Shaping a helical minibinder against MgrA

The surface of interest on MgrA, a helix-turn-helix transcriptional regulator, is made of short strands, the loops beside them and parts of two helices. It offers a mixture of charged, polar and nonpolar side chains. The binder is a 69-residue miniprotein with two helices.

Target sequence: MNENLAFLVSKLSRYQKKYLNTCLKNTDLEDSQAIVLLKIKEYKSLTPKELFEMRIVEKSSITKILKKLEELEYIKKVYSNNDGRSYSVVVTKKGFEMCSFIEKILLELNLLYKKLASNTFFDDLTKILNEVYDEYI

Starting binder sequence: MELSPEEKERRKELEAQLKRALEIYDGLEAIYEKFLESGSSDDPGFLERIIDRYEQVVDQIAELKQLLQ

A model of the two together, with the target as the first chain:
Amino acid sequence: MNENLAFLVSKLSRYQKKYLNTCLKNTDLEDSQAIVLLKIKEYKSLTPKELFEMRIVEKSSITKILKKLEELEYIKKVYSNNDGRSYSVVVTKKGFEMCSFIEKILLELNLLYKKLASNTFFDDLTKILNEVYDEYI
Amino acid sequence: MELSPEEKERRKELEAQLKRALEIYDGLEAIYEKFLESGSSDDPGFLERIIDRYEQVVDQIAELKQLLQ
Repeated sequence: MNENLAFLVSKLSRYQKKYLNTCLKNTDLEDSQAIVLLKIKEYKSLTPKELFEMRIVEKSSITKILKKLEELEYIKKVYSNNDGRSYSVVVTKKGFEMCSFIEKILLELNLLYKKLASNTFFDDLTKILNEVYDEYI
Repeated sequence: MELSPEEKERRKELEAQLKRALEIYDGLEAIYEKFLESGSSDDPGFLERIIDRYEQVVDQIAELKQLLQ
């Protein structure tokens, strides 16, 4: 049973996207928006450049996702006094409460992954992701 | 472009302030999560005070990070 690993990664990504969006169906968020919101919470404050450098979403999507999260009042911009045009984003209290819901969804998904996969798989996946980014950025 | 001694000291002060703010943030997150898990709320204003403090600290973190750029 030697399937192409790249194909398997693509299938897993598509199934995870479908799972997350099903869990989010009664919210005003899509999977990519929810993931970005959690990253902003995790790092407490991020610039759009820092968010792009994490490589969790395409650069072309970042501005649209941040605009949507701001319109929904899950984040706010904090402008630099020195620059006037540069800004960071931070999670609002409404966003912080939404993050608690999203974290429960991801906890359940991660427990499923840990039940199904060996610890070696998680370490290897992390190594692949880190080295691909280092080589192609 | 080497920083002056005064700029190095100011940067060191800002880094210490940022470290303390990040610790406060993590503490507030832990308290909030524990509050949600226990469901014990004999003080209805406690959650409001935690969330109000959260807003202050997140603004401080963003400002300090910008000053350290």

Nothing here is measured in a laboratory: the structures are computed, and each outcome is judged by how a prediction model rates the interface. Every variant is made from the best design so far, called the parent, and compared with it. Changes always refer to the binder, and target residues are identified as such.

The first variant, Y32T+K65T, puts threonine in place of a tyrosine in helix 1 and a lysine in helix 2. The starting design cannot be placed reliably on the target, so neither old residue has known contacts. The variant is a poorer predicted binder. Its placement is also uncertain. Threonine branches close to the backbone and tends to destabilize helices, which may contribute.

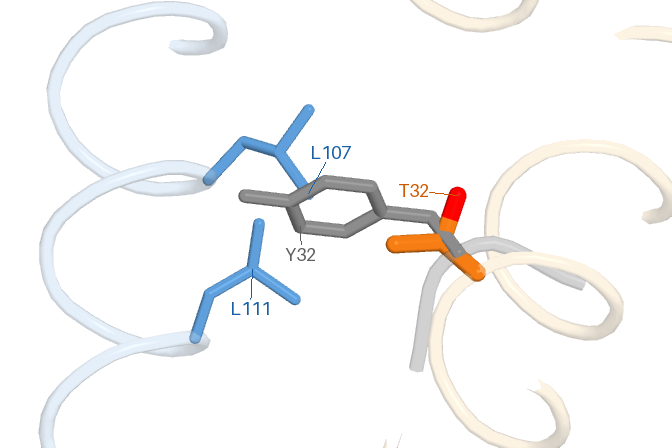
Y32T near target L107 and L111, with the parent laid onto the variant's pose, the old side chain in gray, the new one in orange and target residues in blue. Throughout, dashed lines are the polar contacts of just the one model drawn; a bond that most other predictions lack is treated as absent in the text.

Y25F removes the hydroxyl from a helix 1 tyrosine whose partners are likewise unknown. Predicted affinity falls. No dependable binding mode emerges, so contacts cannot explain the result.

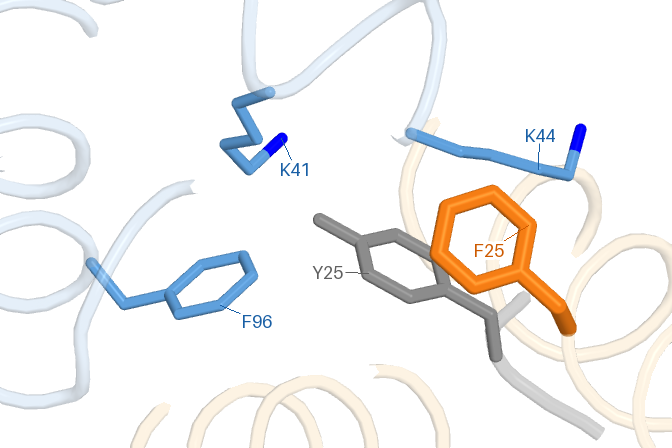
Y25F with target K41, K44 and F96.

E29F+V58F places a phenylalanine on each helix, replacing an acid and a small nonpolar residue that have no assigned contacts. The pair comes out behind in the prediction. The binder's position stays unresolved, so adding hydrophobic area is not enough here to define an interface.

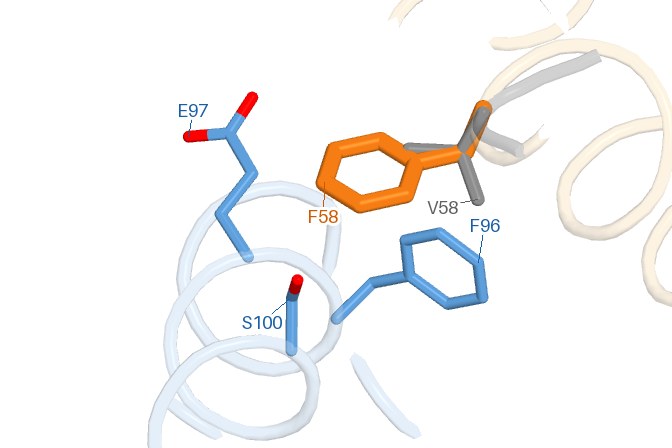
V58F near target F96, E97 and S100, with the parent laid onto the variant's pose.

I61V trims one carbon from a helix 2 isoleucine, again with no established partner. This is predicted to diminish binding. Without a trustworthy complex, the cause remains open.

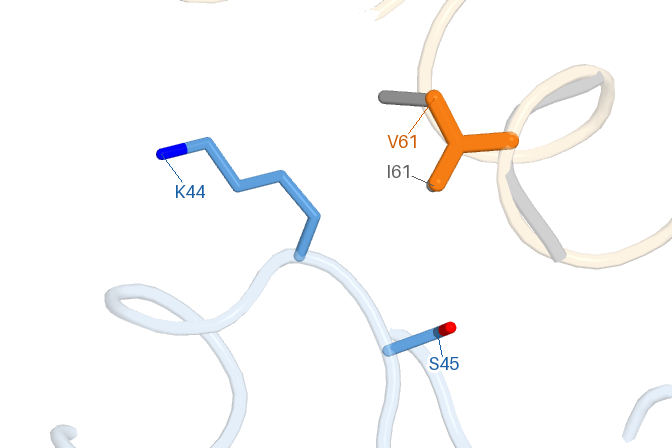
I61V with target K44 and S45.

L22F+A62M enlarges a nonpolar side chain on each helix of the still unplaced parent. The result is a poorer predicted binder, and the starting design remains the parent. The variant has no clear docking position either, and neither change can be singled out.

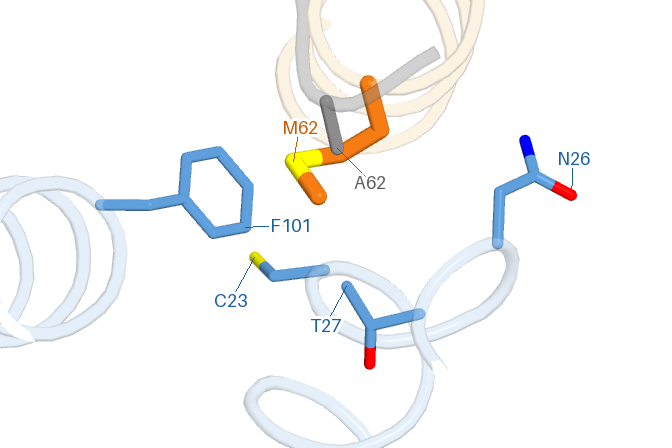
A62M near target C23, N26, T27 and F101, with the parent superposed on the variant's pose.

E63S+Q66L acts near the end of helix 2, exchanging a glutamate for serine and a glutamine for leucine where no contacts are yet defined. Predicted affinity rises, and this variant becomes the parent. The binder now has a confident position: L66 rests against target V78, S80, Y87 and S88, while S63 only grazes target V78. The leucine plausibly supplies a hydrophobic anchor, although the two changes arrive together and removing the acid may also help.

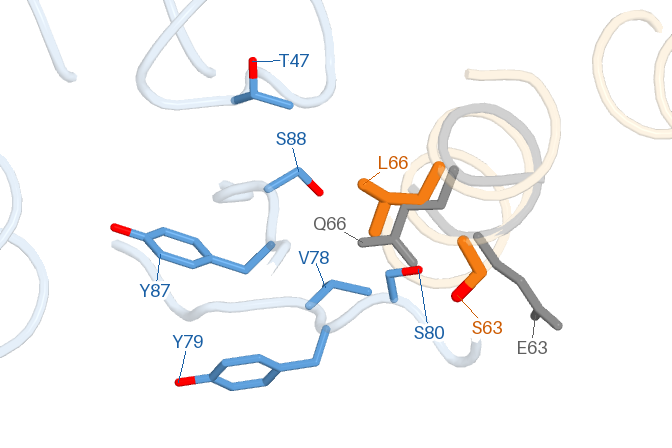
E63S+Q66L with target V78, Y79, S80, Y87 and S88.

L66Y replaces that leucine, seated against target V78, S80, Y87 and S88, with tyrosine. The variant comes out far behind in the prediction. The model can no longer place the binder with confidence. A rigid ring with a polar tip probably fits badly where the smaller, branched leucine sits.

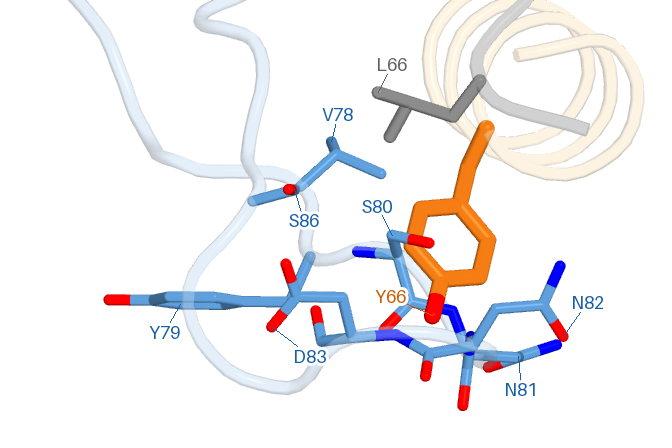
L66Y laid onto the parent's pose, near target V78, Y79, S80, N81 and S86.

Y32W+D59H alters a tyrosine that lies against target F96 and an aspartate that forms a salt bridge with target K76. Together they are predicted to diminish binding. The binding mode again becomes uncertain. Tryptophan may crowd the target helix, or histidine may be a poor substitute at 59; this pair cannot separate the two.

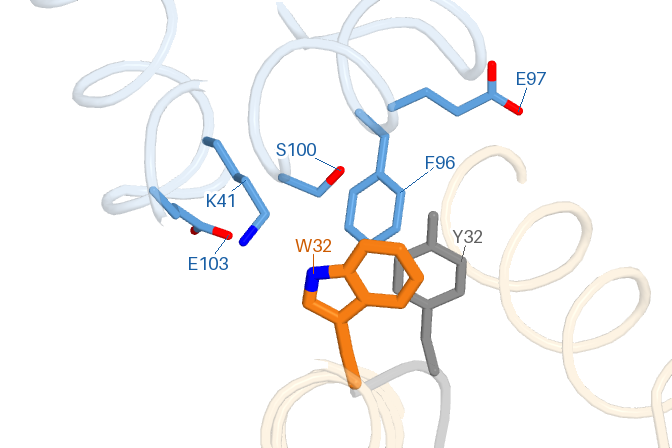
Y32W with target K41, F96, E97, S100 and E103.

In the parent, S63 brushes target V78, and K65 hydrogen bonds to the backbone of target Y43 and S45 and to the S45 side chain. S63K+K65R changes both. It is a better predicted binder and is carried forward. K63 now packs against target V78, probably through the hydrocarbon part of its side chain, and R65 keeps the same hydrogen bond partners. Either the added packing or arginine's broader array of donors could account for the gain.

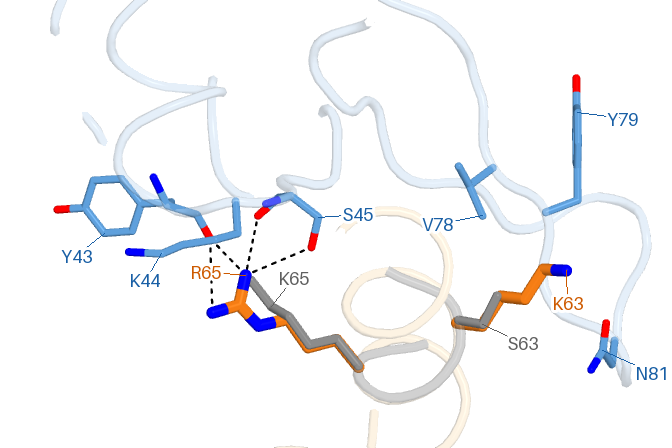
S63K+K65R with target Y43, K44, S45 and V78.

L66S puts a small polar residue in place of the leucine, which in this parent contacts target Y79, S80, S86 and Y87. Predicted affinity falls sharply. Serine scarcely reaches target S80, and binder K63 loses its contact with target V78. Taken with L66Y, this suggests that the site needs both nonpolar character and a suitable size.

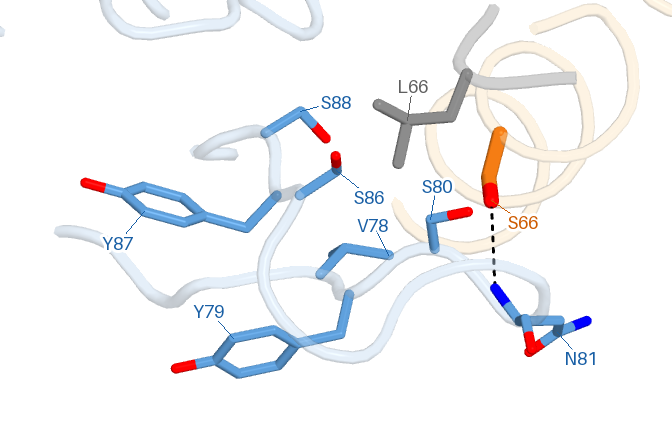
L66S with target V78, Y79, S80, S86 and Y87.

L36E introduces an acid in helix 1, where leucine makes only glancing contact with target S100. Predicted binding is essentially unchanged, and the parent stays. E36 lightly touches target S100 and K104, while the salt bridge from binder E55 to target K76 disappears. Position 36 appears to lie at the rim, where either chemistry is tolerated.

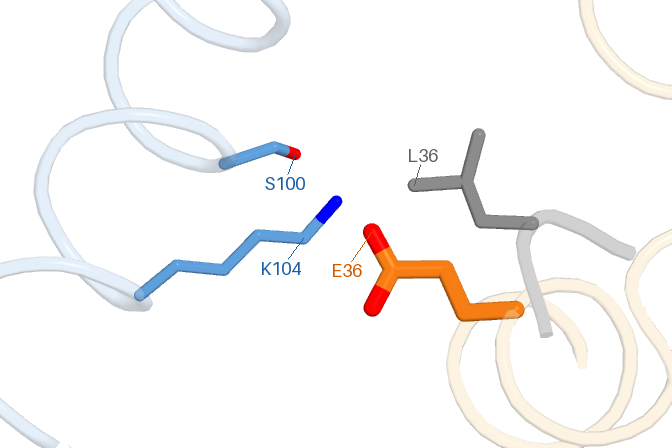
L36E with target S100 and K104.

I51M+E55R changes two helix 2 residues that both lean on target K93, with E55 also pairing with target K76. This is a much poorer predicted binder. No reliable complex remains to inspect. A likely cause is repulsion from placing arginine between two target lysines, though the methionine may share the blame.

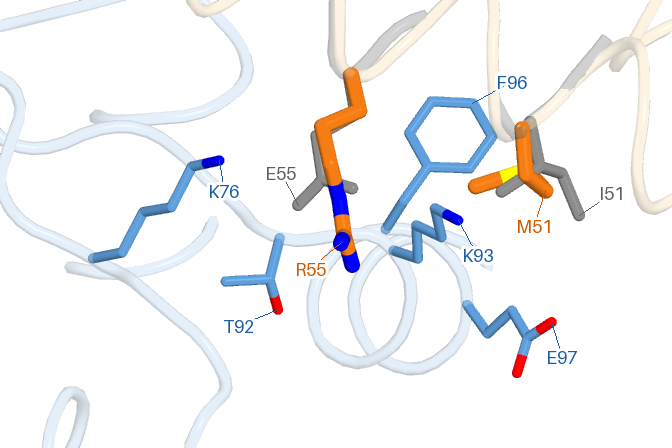
I51M+E55R laid onto the parent's pose, near target K76, T92, K93 and F96.

K63D+L66E installs two acids, one where lysine meets target V78 and one where leucine meets target Y79, S80, S86 and Y87. The pair is predicted to diminish binding greatly. The binder loses its defined position. Burying a carboxylate means stripping away its water, so this patch probably resists charged groups in place of hydrocarbon. Losing L66 might be enough by itself.

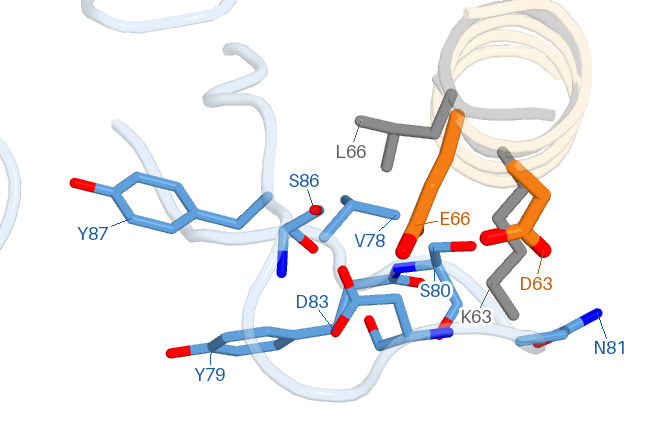
K63D+L66E laid onto the parent's pose, near target V78, Y79, S80, S86 and Y87.

Y54M exchanges a helix 2 tyrosine that touches target F96 for methionine. It comes out ahead in the prediction and becomes the parent. M54 keeps the contact with target F96, and in addition binder Y25 reaches that ring and binder V58 meets target K44. The slimmer, flexible side chain may let its neighbors settle closer to the target.

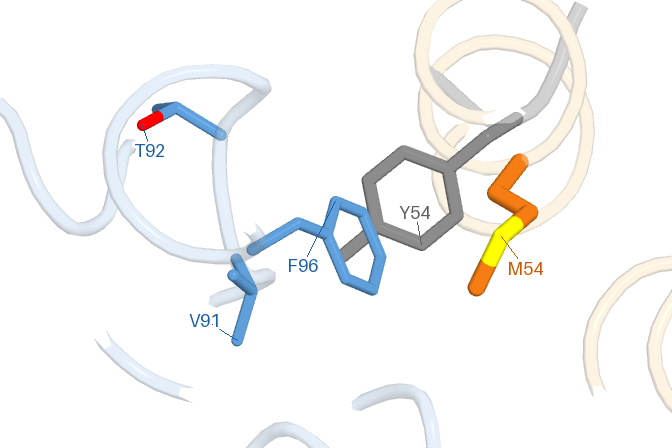
Y54M with target V91, T92 and F96.

D59V replaces the aspartate that pairs with target K76 with a small hydrophobic residue. The change is predicted to boost binding, and it is kept. V59 lies against target V78, binder E55 gains packing against target K76, and binder L22 loses contact with target K44. Exposed salt bridges often contribute little, and E55 already pairs with the same lysine, so covering target V78 may be the better use of this position.

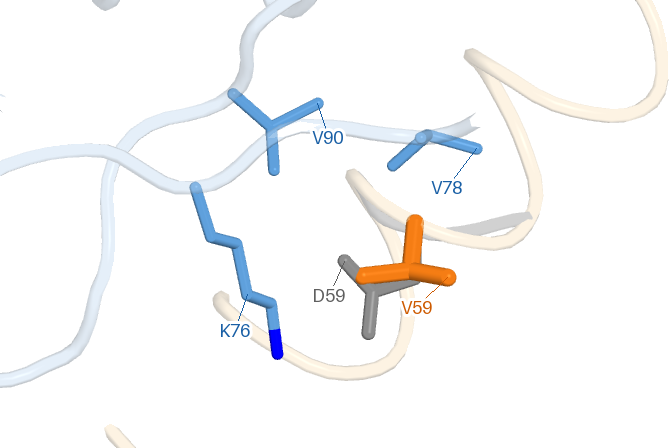
D59V with target K76, V78 and V90.

V58M lengthens a side chain that sits against target K44 and V90. Predicted affinity falls. M58 keeps both partners and adds target V91, and binder L22 regains target K44. However, binder E55 stops packing against target K93, and binder L66 trades target V78 for S86. The extra length seems to shift the helix, disturbing useful contacts even as it creates others.

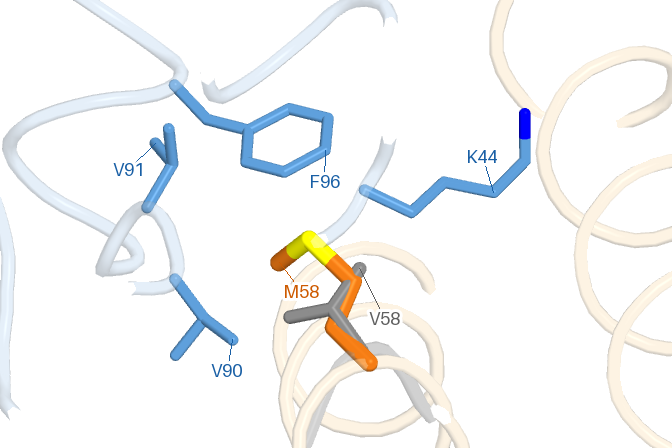
V58M with target K44, V90, V91 and F96.

I24R puts a positive charge on helix 1, at an isoleucine with no consistent target partner. The prediction comes out about level, so the parent is retained. Arginine finds no lasting partner either, as expected for a position outside the interface.

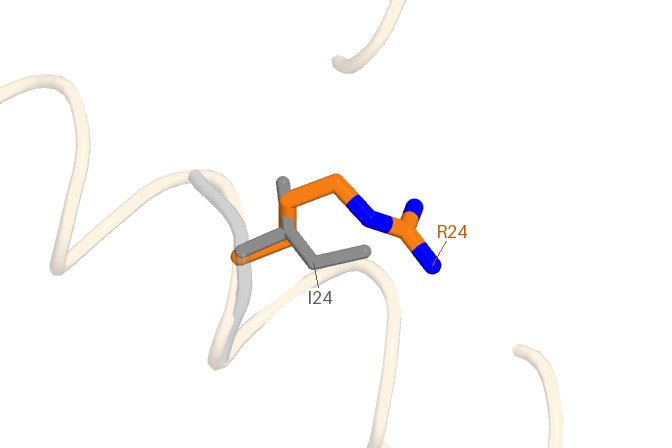
I24R, with no target residue near enough to be drawn.

E55W replaces a glutamate that packs against target K76, T92 and K93, forms a salt bridge with the first of these and hydrogen bonds to the backbone of the last. The variant is a far poorer predicted binder. Tryptophan still contacts target K76 and T92, and binder L22 meets target K44, but both polar interactions and the packing against target K93 are gone. Since L36E loses the same salt bridge at no evident cost, the backbone hydrogen bond or the fit beside target K93 may matter more than the charge pair alone.

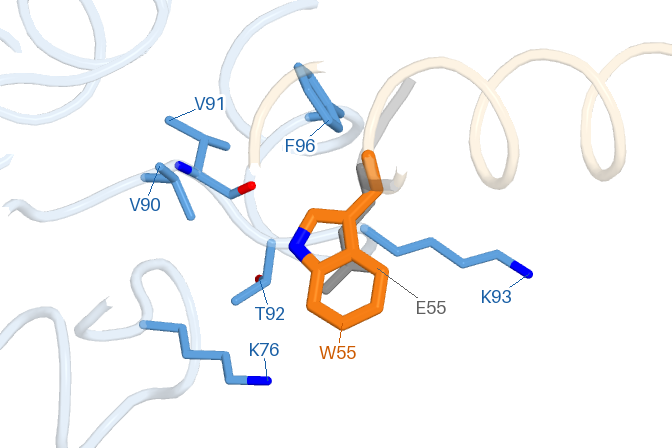
E55W with target K76, T92, K93 and F96.

The best design overall is the one produced by D59V. It differs from the start by Y54M+D59V+E63K+K65R+Q66L, is a far better predicted binder and has a confidently modelled interface.

Its sequence: MELSPEEKERRKELEAQLKRALEIYDGLEAIYEKFLESGSSDDPGFLERIIDRMEQVVVQIAKLRLLLQ

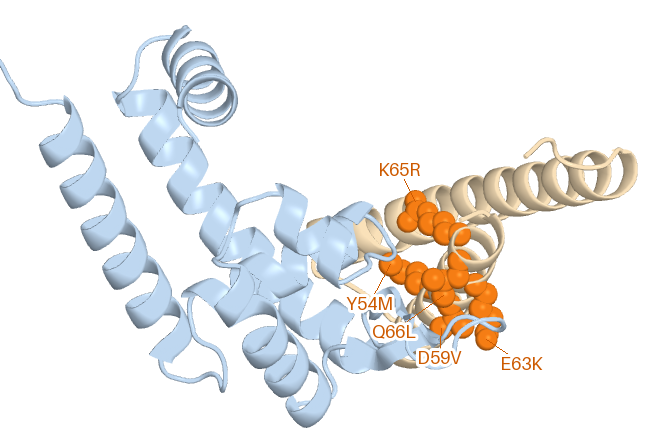
The whole final complex, with the target in pale blue, the binder in pale orange and side chains that differ from the start as orange spheres.

For this surface of MgrA, the predictions favor an interface carried mainly by helix 2. They prefer leucine at binder position 66, against target V78, Y79, S80 and Y87, with further hydrocarbon from binder V59, A62 and K63 around target V78. They also favor glutamate at 55, where it reaches both target K76 and the backbone of target K93. Binder position 58 suits a compact valine beside target K44 and V90, position 54 a flexible methionine against target F96, and position 65 a hydrogen bond donor such as arginine facing target Y43 and S45.

Other contacts support this core in the model, though their separate contributions are mostly untested. Binder E48 and D52 pair with target K93, binder D26 with target K44, and binder E29 with target K41. Binder Y25 and I51 help cover target F96, and binder Y32 hydrogen bonds to target S100. Binder positions 24 and 36 tolerate the charged residues tried there.

The predictions argue against tyrosine or serine at 66, acids at 63 and 66 together, a longer side chain at 58, and tryptophan or probably a positive charge at 55. What they favor is well-sized aliphatic side chains on the target's nonpolar patches, bordered by acids that meet its lysines.